Target, an Rrf2 family transcriptional regulator from Chitinophagaceae: MFFSKSFGYALRGILYIAACREQQAFVQTDSLAAELGVPRHFLGKVLKTLSRQGFLHSSKGQRGGFSVPPSVLERPLIELLAATDGLAIFHTCVLRLRSCDSKQPCPLHPHFSQVQEHIRAILTNNSIGSFLEPDKASLLRSLTVDEIVE

Starting design, a 93-residue helical minibinder: SAAVQAFFREQFREQERFLERLIAKLEAGEELSADDYQEFALAALLWRFLRKTGDPLLEAVLAEFRPEMRRLFREARRLIREQRRRRRRRRRR

Modelled complex:
């Protein structure tokens, strides 16, 4: 699989925080973990990594937590994948035995490289914020285990 | 191009199998794990995303899986909502 649990938590976390920005300046890790149904300790590690990489702004104190700077929503999705997983997946041989590039291609390189390039293009050409439109309420239902829709 | 479509077709088949297993768990009265919820939420999010891209290679594959995928997502959401209502009633009593 091309994506990890870390990528999934990162994407869902950023989108939830961004979707709630007008109601909450910052979202605390415990609150986010509860809303997403995600293990708190793993989410905490993911959020720290994202903050270090510039995807989240963190703040200390009783009103602290994480926020998503508006400029982050314009960044391509491939940058989020790089922060959580790195980009080796686009150079890994389908047999998972060694690096696969045009200098030392595996037997399946021409076919699998087409898949890798296509996925890379999709992630490069679409921003993190593209998920927020057109319907924020529908997005929140997709992100949460919550009973917020009656 | 054919390789890309074959790859995504297999990914969507895997998603259908996952949703079917999820529905079976819910029908059996099992509570979903945190991993189940994460995988369900990510599947729904990615399905929504891929449909929005307008990618010409994916449009035919997405159209092929759309009726069944919509049915499975709708059914899974319905069962999750029913399970939550049941748990809320038991906690209030």
């Amino acid at each position: 699989m091309f994506f990890s649990k870390s990528f999934g938590y990162a994407l869902r976390g950023i989108l939830y925080i961004a979707a709630c920005r007008e109601q909450q300046a910052f979202v605390q890790t415990d609150s986010l973990a509860a809303e997403l149904g995600v293990p708190r300790h793993f989410l905490g590690k993911v959020l720290k990594t994202l903050s270090r990489q510039g995807f989240l702004h963190s703040s200390k104190g009783q009103r602290g937590g994480f926020s998503v700077p508006p400029s982050v929503l314009e960044r391509p999705l491939i940058e989020l994948l790089a922060a959580t997983d790195g980009l080796a997946i686009f150079h890994t041989c389908v047999l998972r035995l060694r690096s696969c590039d045009s200098k030392q291609p595996c037997p399946l390189h021409p076919h699998f490289s087409q898949v890798q390039e296509h996925i890379r293009a999709i992630l490069t050409n679409n921003s993190i914020g593209s998920f927020l439109e057109p319907d924020k309420a529908s997005l929140l239902r997709s992100l949460t285990v919550d009973e917020i829709v009656e | 191009s054919a390789a890309v479509q074959a790859f995504f077709r297999e990914q969507f088949r895997e998603q259908e199998r996952f949703l079917e297993r999820l529905i079976a768990k819910l029908e059996a009265g099992e509570e979903l794990s945190a991993d189940d919820y994460q995988e369900f939420a990510l599947a729904a999010l990615l399905w929504r995303f891929l449909r929005k891209t307008g990618d010409p290679l994916l449009e035919a594959v997405l159209a092929e899986f759309r009726p069944e995928m919509r049915r499975l997502f709708r059914e899974a959401r319905r069962l999750i909502r029913e399970q939550r209502r049941r748990r809320r009633r038991r906690r209030r009593r």

The site was a largely hydrophobic, helical surface with polar edges. The binder's second helix laid L45 against target L11, L15, F131 and L143, and F49 against target L77, I122, N126 and F131. From its first helix, F7 and F8 met target I119. Around these, binder D35 paired with target K5, Q38 hydrogen-bonded to target R12, and R48 and K52 reached the target backbone. All structures and binding outcomes described here came from a predictive model, not from measurement. Mutations refer to the binder, and each mutant was compared with the baseline, the best design up to that point, initially the starting design.

Y37->F + A41->L + R48->P + L57->H was predicted to weaken binding greatly. L41 added contacts with target T144 and V145, but F37 left target V145, and P48 lost the arginine's hydrogen bonds to the backbone of target F131 and D135. H57 still met target H118. Proline may have distorted the second helix, which would fit the shift in the binder's pose.

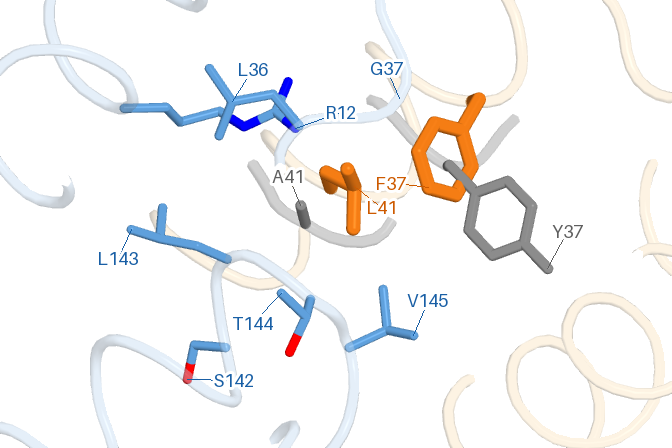
A41->L and Y37->F near target R12, G37, T144 and V145, with old side chains gray, new ones orange and target residues blue. In every panel, a dashed line is a polar contact in that particular model; the text goes by what most predictions agree on, which may be fewer bonds.

A3->R + A44->V + R84->K ranked level with the baseline, which was retained. R3 gave up the alanine's contact with target H111, while V44 settled against target S142. K84 exchanged packing and a backbone hydrogen bond at target V145 for a salt bridge to target D146. These peripheral trades may have canceled out.

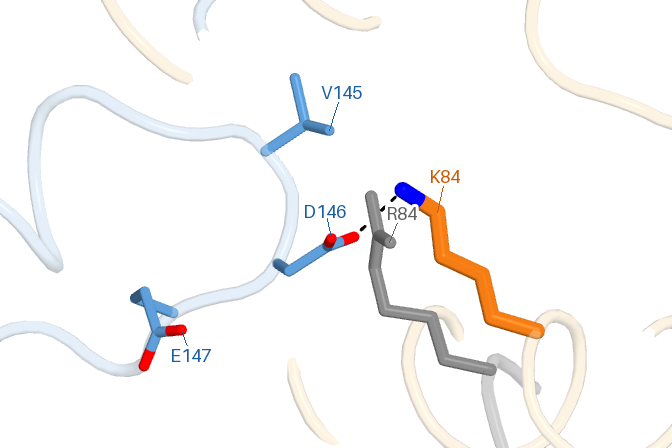
R84->K beside target V145, D146 and E147.

For Q38->D + A44->Q + R48->G + K52->R, no appreciable change in affinity was expected. D38 formed a salt bridge with target R12 and a hydrogen bond to target Y9. G48 made no lasting contact, and Q44 and R52 only grazed the target. Either the charge pair offset these losses, or the hydrogen bonds at 48 and 52 contributed little.

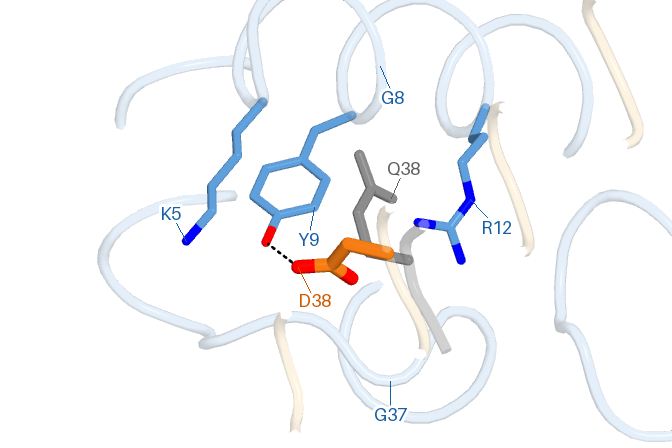
Q38->D with target Y9 and R12.

Y37->I + R48->H + R88->N was computed to be roughly neutral. I37 preserved the packing on target V145, and position 88 stayed clear of the target. H48 merely brushed target F131 and E133, again suggesting that this baseline could spare the arginine's hydrogen bonds.

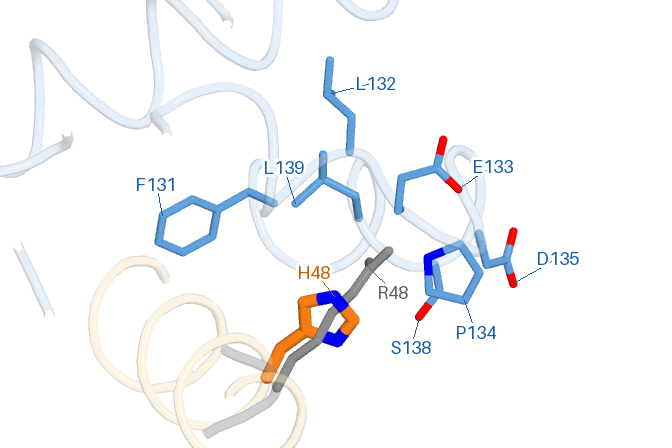
R48->H near target F131, E133 and D135.

F7->M + Y37->W + L45->N + L57->R was predicted to destabilize the complex severely, and no reliable binding geometry emerged. L45 had sat among four hydrophobic target side chains, where an asparagine amide would find few hydrogen-bond partners. That is a plausible cause, although binder F7, Y37 and L57 had also supplied packing.

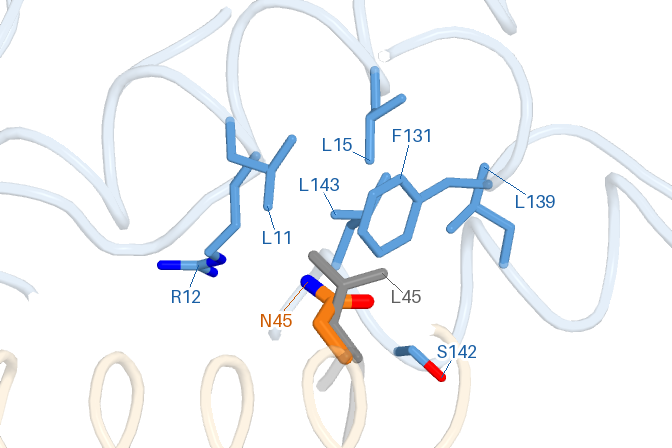
L45->N, laid onto the earlier design's pose, among target L11, L15, F131 and L143.

A41->K + F49->V + K52->R left the ranking essentially unchanged. Of the phenylalanine's four partners, V49 kept only target F131, and binder L42 and L45 also lost packing. Polar gains may have compensated: K41 hydrogen-bonded to the backbone of target R141, S142 and T144, and R52 formed a salt bridge with target E133.

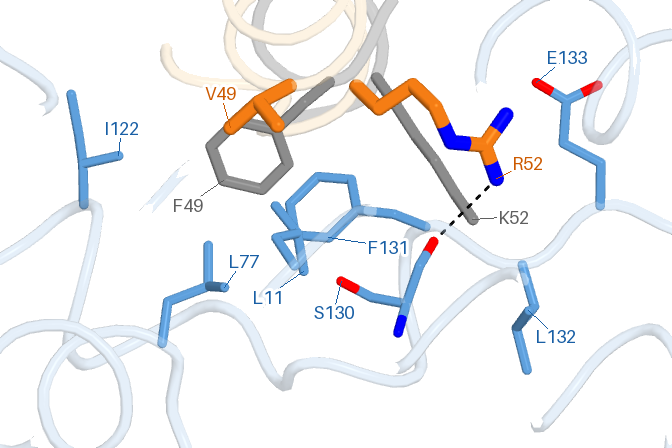
F49->V and K52->R with target L77, I122, F131 and E133.

With Y37->R + A41->D + D55->L + L57->N, affinity was expected to fall sharply, and the binder could not be placed with confidence. The original residues at 55 and 57 had held target H118 through a hydrogen bond and nonpolar contact. Reversing their polarity may have undone both, while Y37 and A41, which had rested on target V145 and R12, gave way to charges.

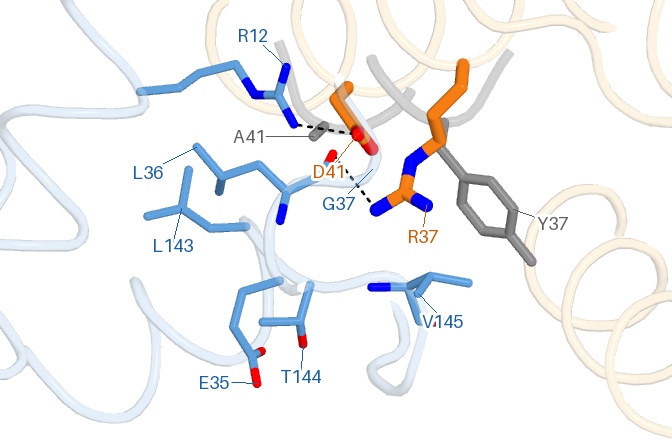
Y37->R and A41->D near target R12 and V145.

L42->F + T53->L + R78->P was computed to be favorable and became the baseline. L42 had touched only target G8, whereas the larger ring also reached target M1, F3 and F7. Glycine, lacking a side chain, presumably left room for it to join these aromatic neighbors. L53 packed against target I122, which threonine had only skimmed, and P78 had no lasting target contact. Added hydrophobic packing probably explains the gain, though no mutation was tested alone.

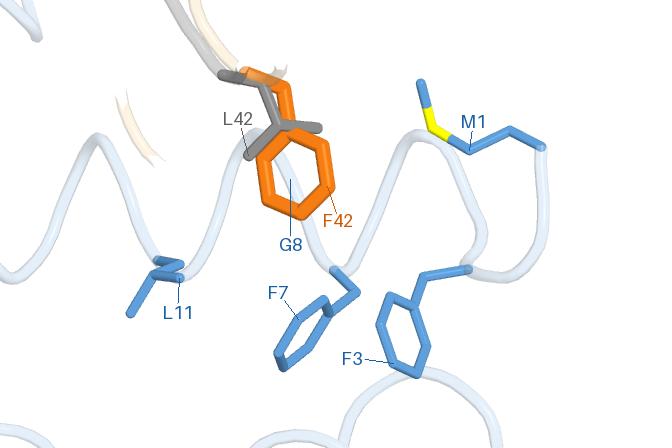
L42->F with target M1, F3, F7 and G8.

F8->I + Q38->Y + R48->F ranked far lower than this new baseline and lacked a dependable pose. Binder F8 had packed on target I119, while Q38 and R48 had hydrogen-bonded to target R12 and the target backbone. Bulky rings may fit those polar sites poorly, and isoleucine has less reach than phenylalanine.

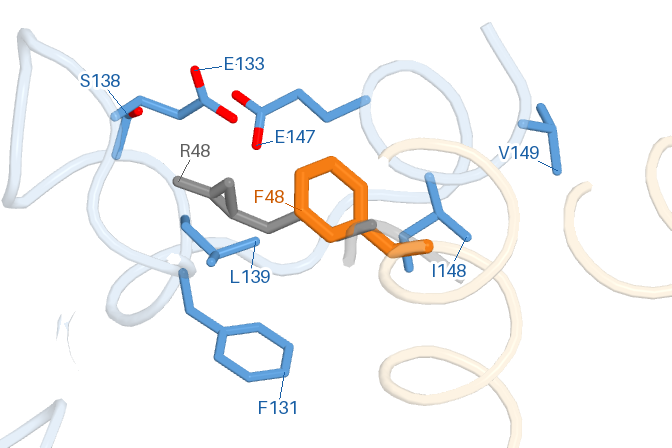
R48->F near target F131, E133, S138 and L139.

S1->P + F7->L + R77->K + R84->L was computed to be strongly unfavorable, leaving the binder's placement uncertain. Binder F7 had contacted target F2, V115 and I119, and S1 had hydrogen-bonded to target Q114. R77 and R84 had bonded to the target backbone, including at E147 and T144, respectively. Disturbing both ends of the interface at once may have been too costly.

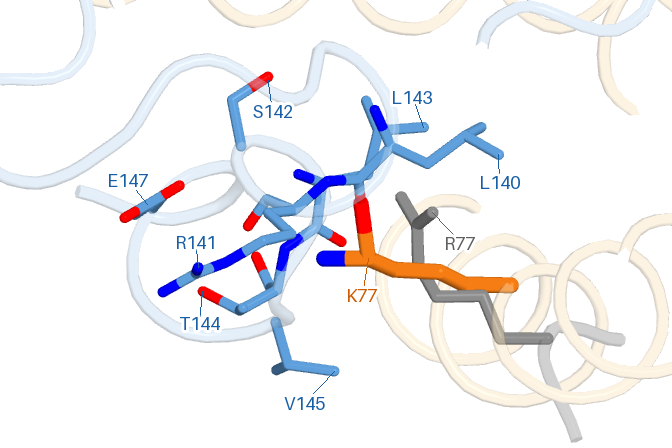
R77->K near target T144, V145 and E147.

A large reduction in affinity was expected for E39->R + R77->A + I80->P + R88->T, which gave no trustworthy pose. Position 39 had scarcely met the target, but R77 and I80 had packed on target V145, and R88 had paired with target E35. Beyond removing these side chains, the mutations put a proline within the third helix, possibly disrupting it.

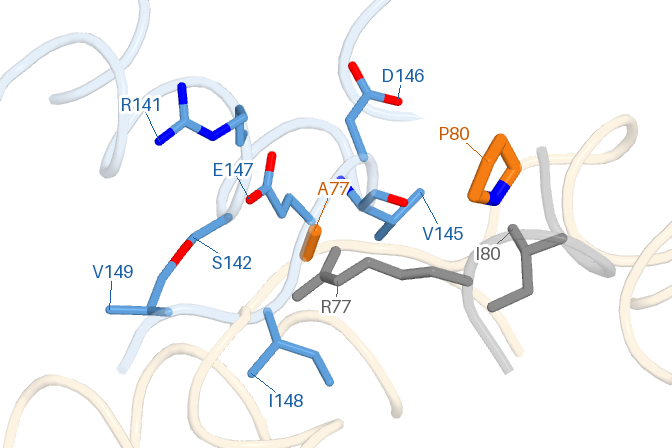
R77->A and I80->P, laid onto the earlier design's pose, near target V145, E147 and I148.

F7->L + A41->M + F42->L was predicted to weaken binding markedly. Binder L7 no longer reached target I119, and binder F8 lost that contact too. L42 retreated to target G8 alone. M41 gained target L143, T144 and V145, but this apparently could not make up for the two missing rings.

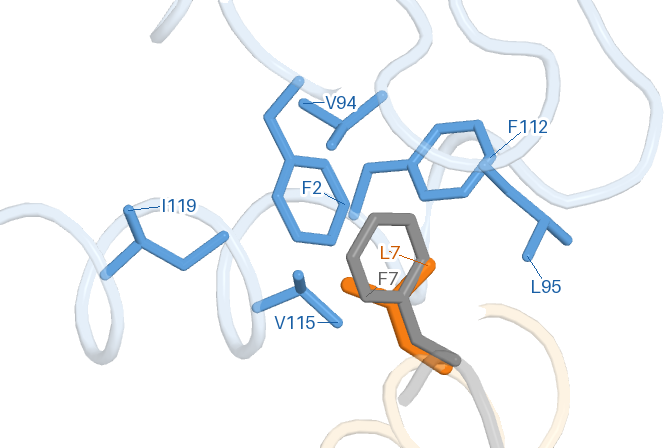
F7->L with target F2, V115 and I119.

E39->R + A41->L + K52->R + E82->R was predicted to stabilize the complex and was carried forward as the baseline. L41 kept the alanine's contact with target R12 and added target L143 and T144, probably filling spare room. R52 kept a backbone hydrogen bond to target E133, lost the one to target S130, and packed on target E133 and P134. R39 hardly met target M1, and R82 made no lasting contact. A41->L had also appeared in the first mutant, so that loss probably arose from its companions.

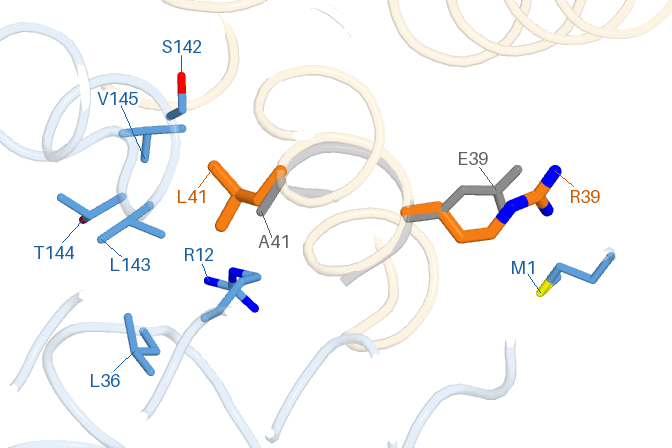
A41->L and E39->R with target M1, R12, L143 and T144.

Q38->L + R48->M + R81->I ranked much lower, with the binder in a different pose. The mutations removed hydrogen bonds from Q38 to target R12, L36 and G37 and from R48 to target F131, E133, D135 and S138, along with the salt bridge from R81 to target E147. L38 and M48 found hydrophobic partners elsewhere, suggesting that the polar groups had together helped fix the binder's orientation.

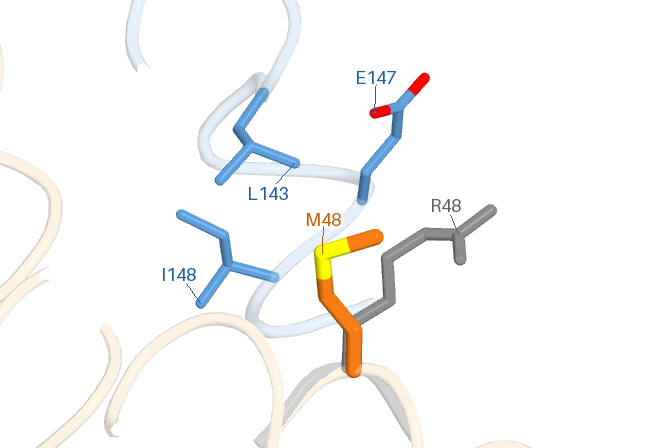
R48->M near target L143, E147 and I148, with the old binder laid onto the new pose.

A44->L + F49->I + L53->T was expected to reduce affinity. L44 met only target S142, as alanine had. I49 kept just target F131, and T53 moved from target I122 to N126, so neither covered I122 any longer. F49->V had shed similar contacts without a net penalty, but alongside polar gains that this mutant lacked.

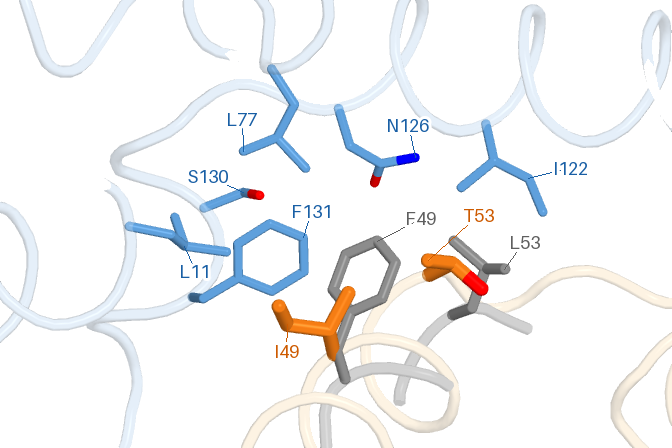
F49->I and L53->T with target L77, I122, N126 and F131.

The best design combined L42->F + T53->L + R78->P with E39->R + A41->L + K52->R + E82->R. It ranked far higher than the starting design, and its interface was predicted with confidence.

Final sequence: SAAVQAFFREQFREQERFLERLIAKLEAGEELSADDYQRFLFAALLWRFLRRLGDPLLEAVLAEFRPEMRRLFREARPLIRRQRRRRRRRRRR

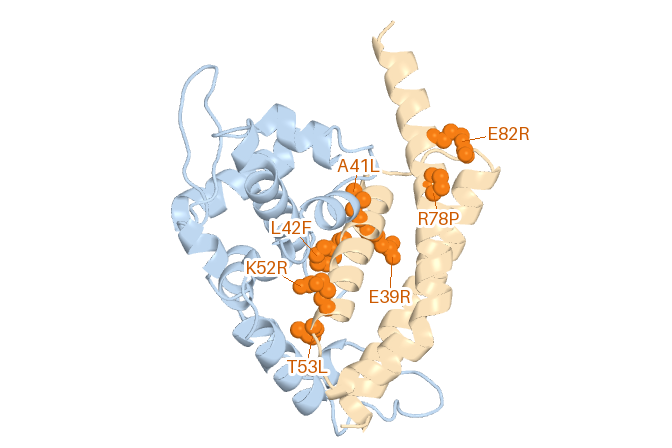
The final complex, with the target pale blue, the binder pale orange and side chains that differ from the start as orange spheres.

The predictions, all drawn from combined mutations, favored a broad hydrophobic center with polar anchors around it. On the binder, that meant phenylalanines at 7 and 8 over target I119, another at 42 against target F3, F7 and G8, and leucine at 45 among target L11, L15, F131 and L143. Leucine at 41 extended this surface, F49 and L53 covered target I122, and D55 and L57 held target H118. At the rim, position 38 suited glutamine or aspartate facing target R12, and arginines at 48, 52 and 77 to 88 engaged the target's backbone and the acidic D146 and E147, although R48 was replaceable in the starting design. The predictions argued against shrinking the rings at 7 and 42, putting polar side chains at 45 or 57, making several polar anchors hydrophobic together, and placing proline at helical contact positions such as 48 and 80.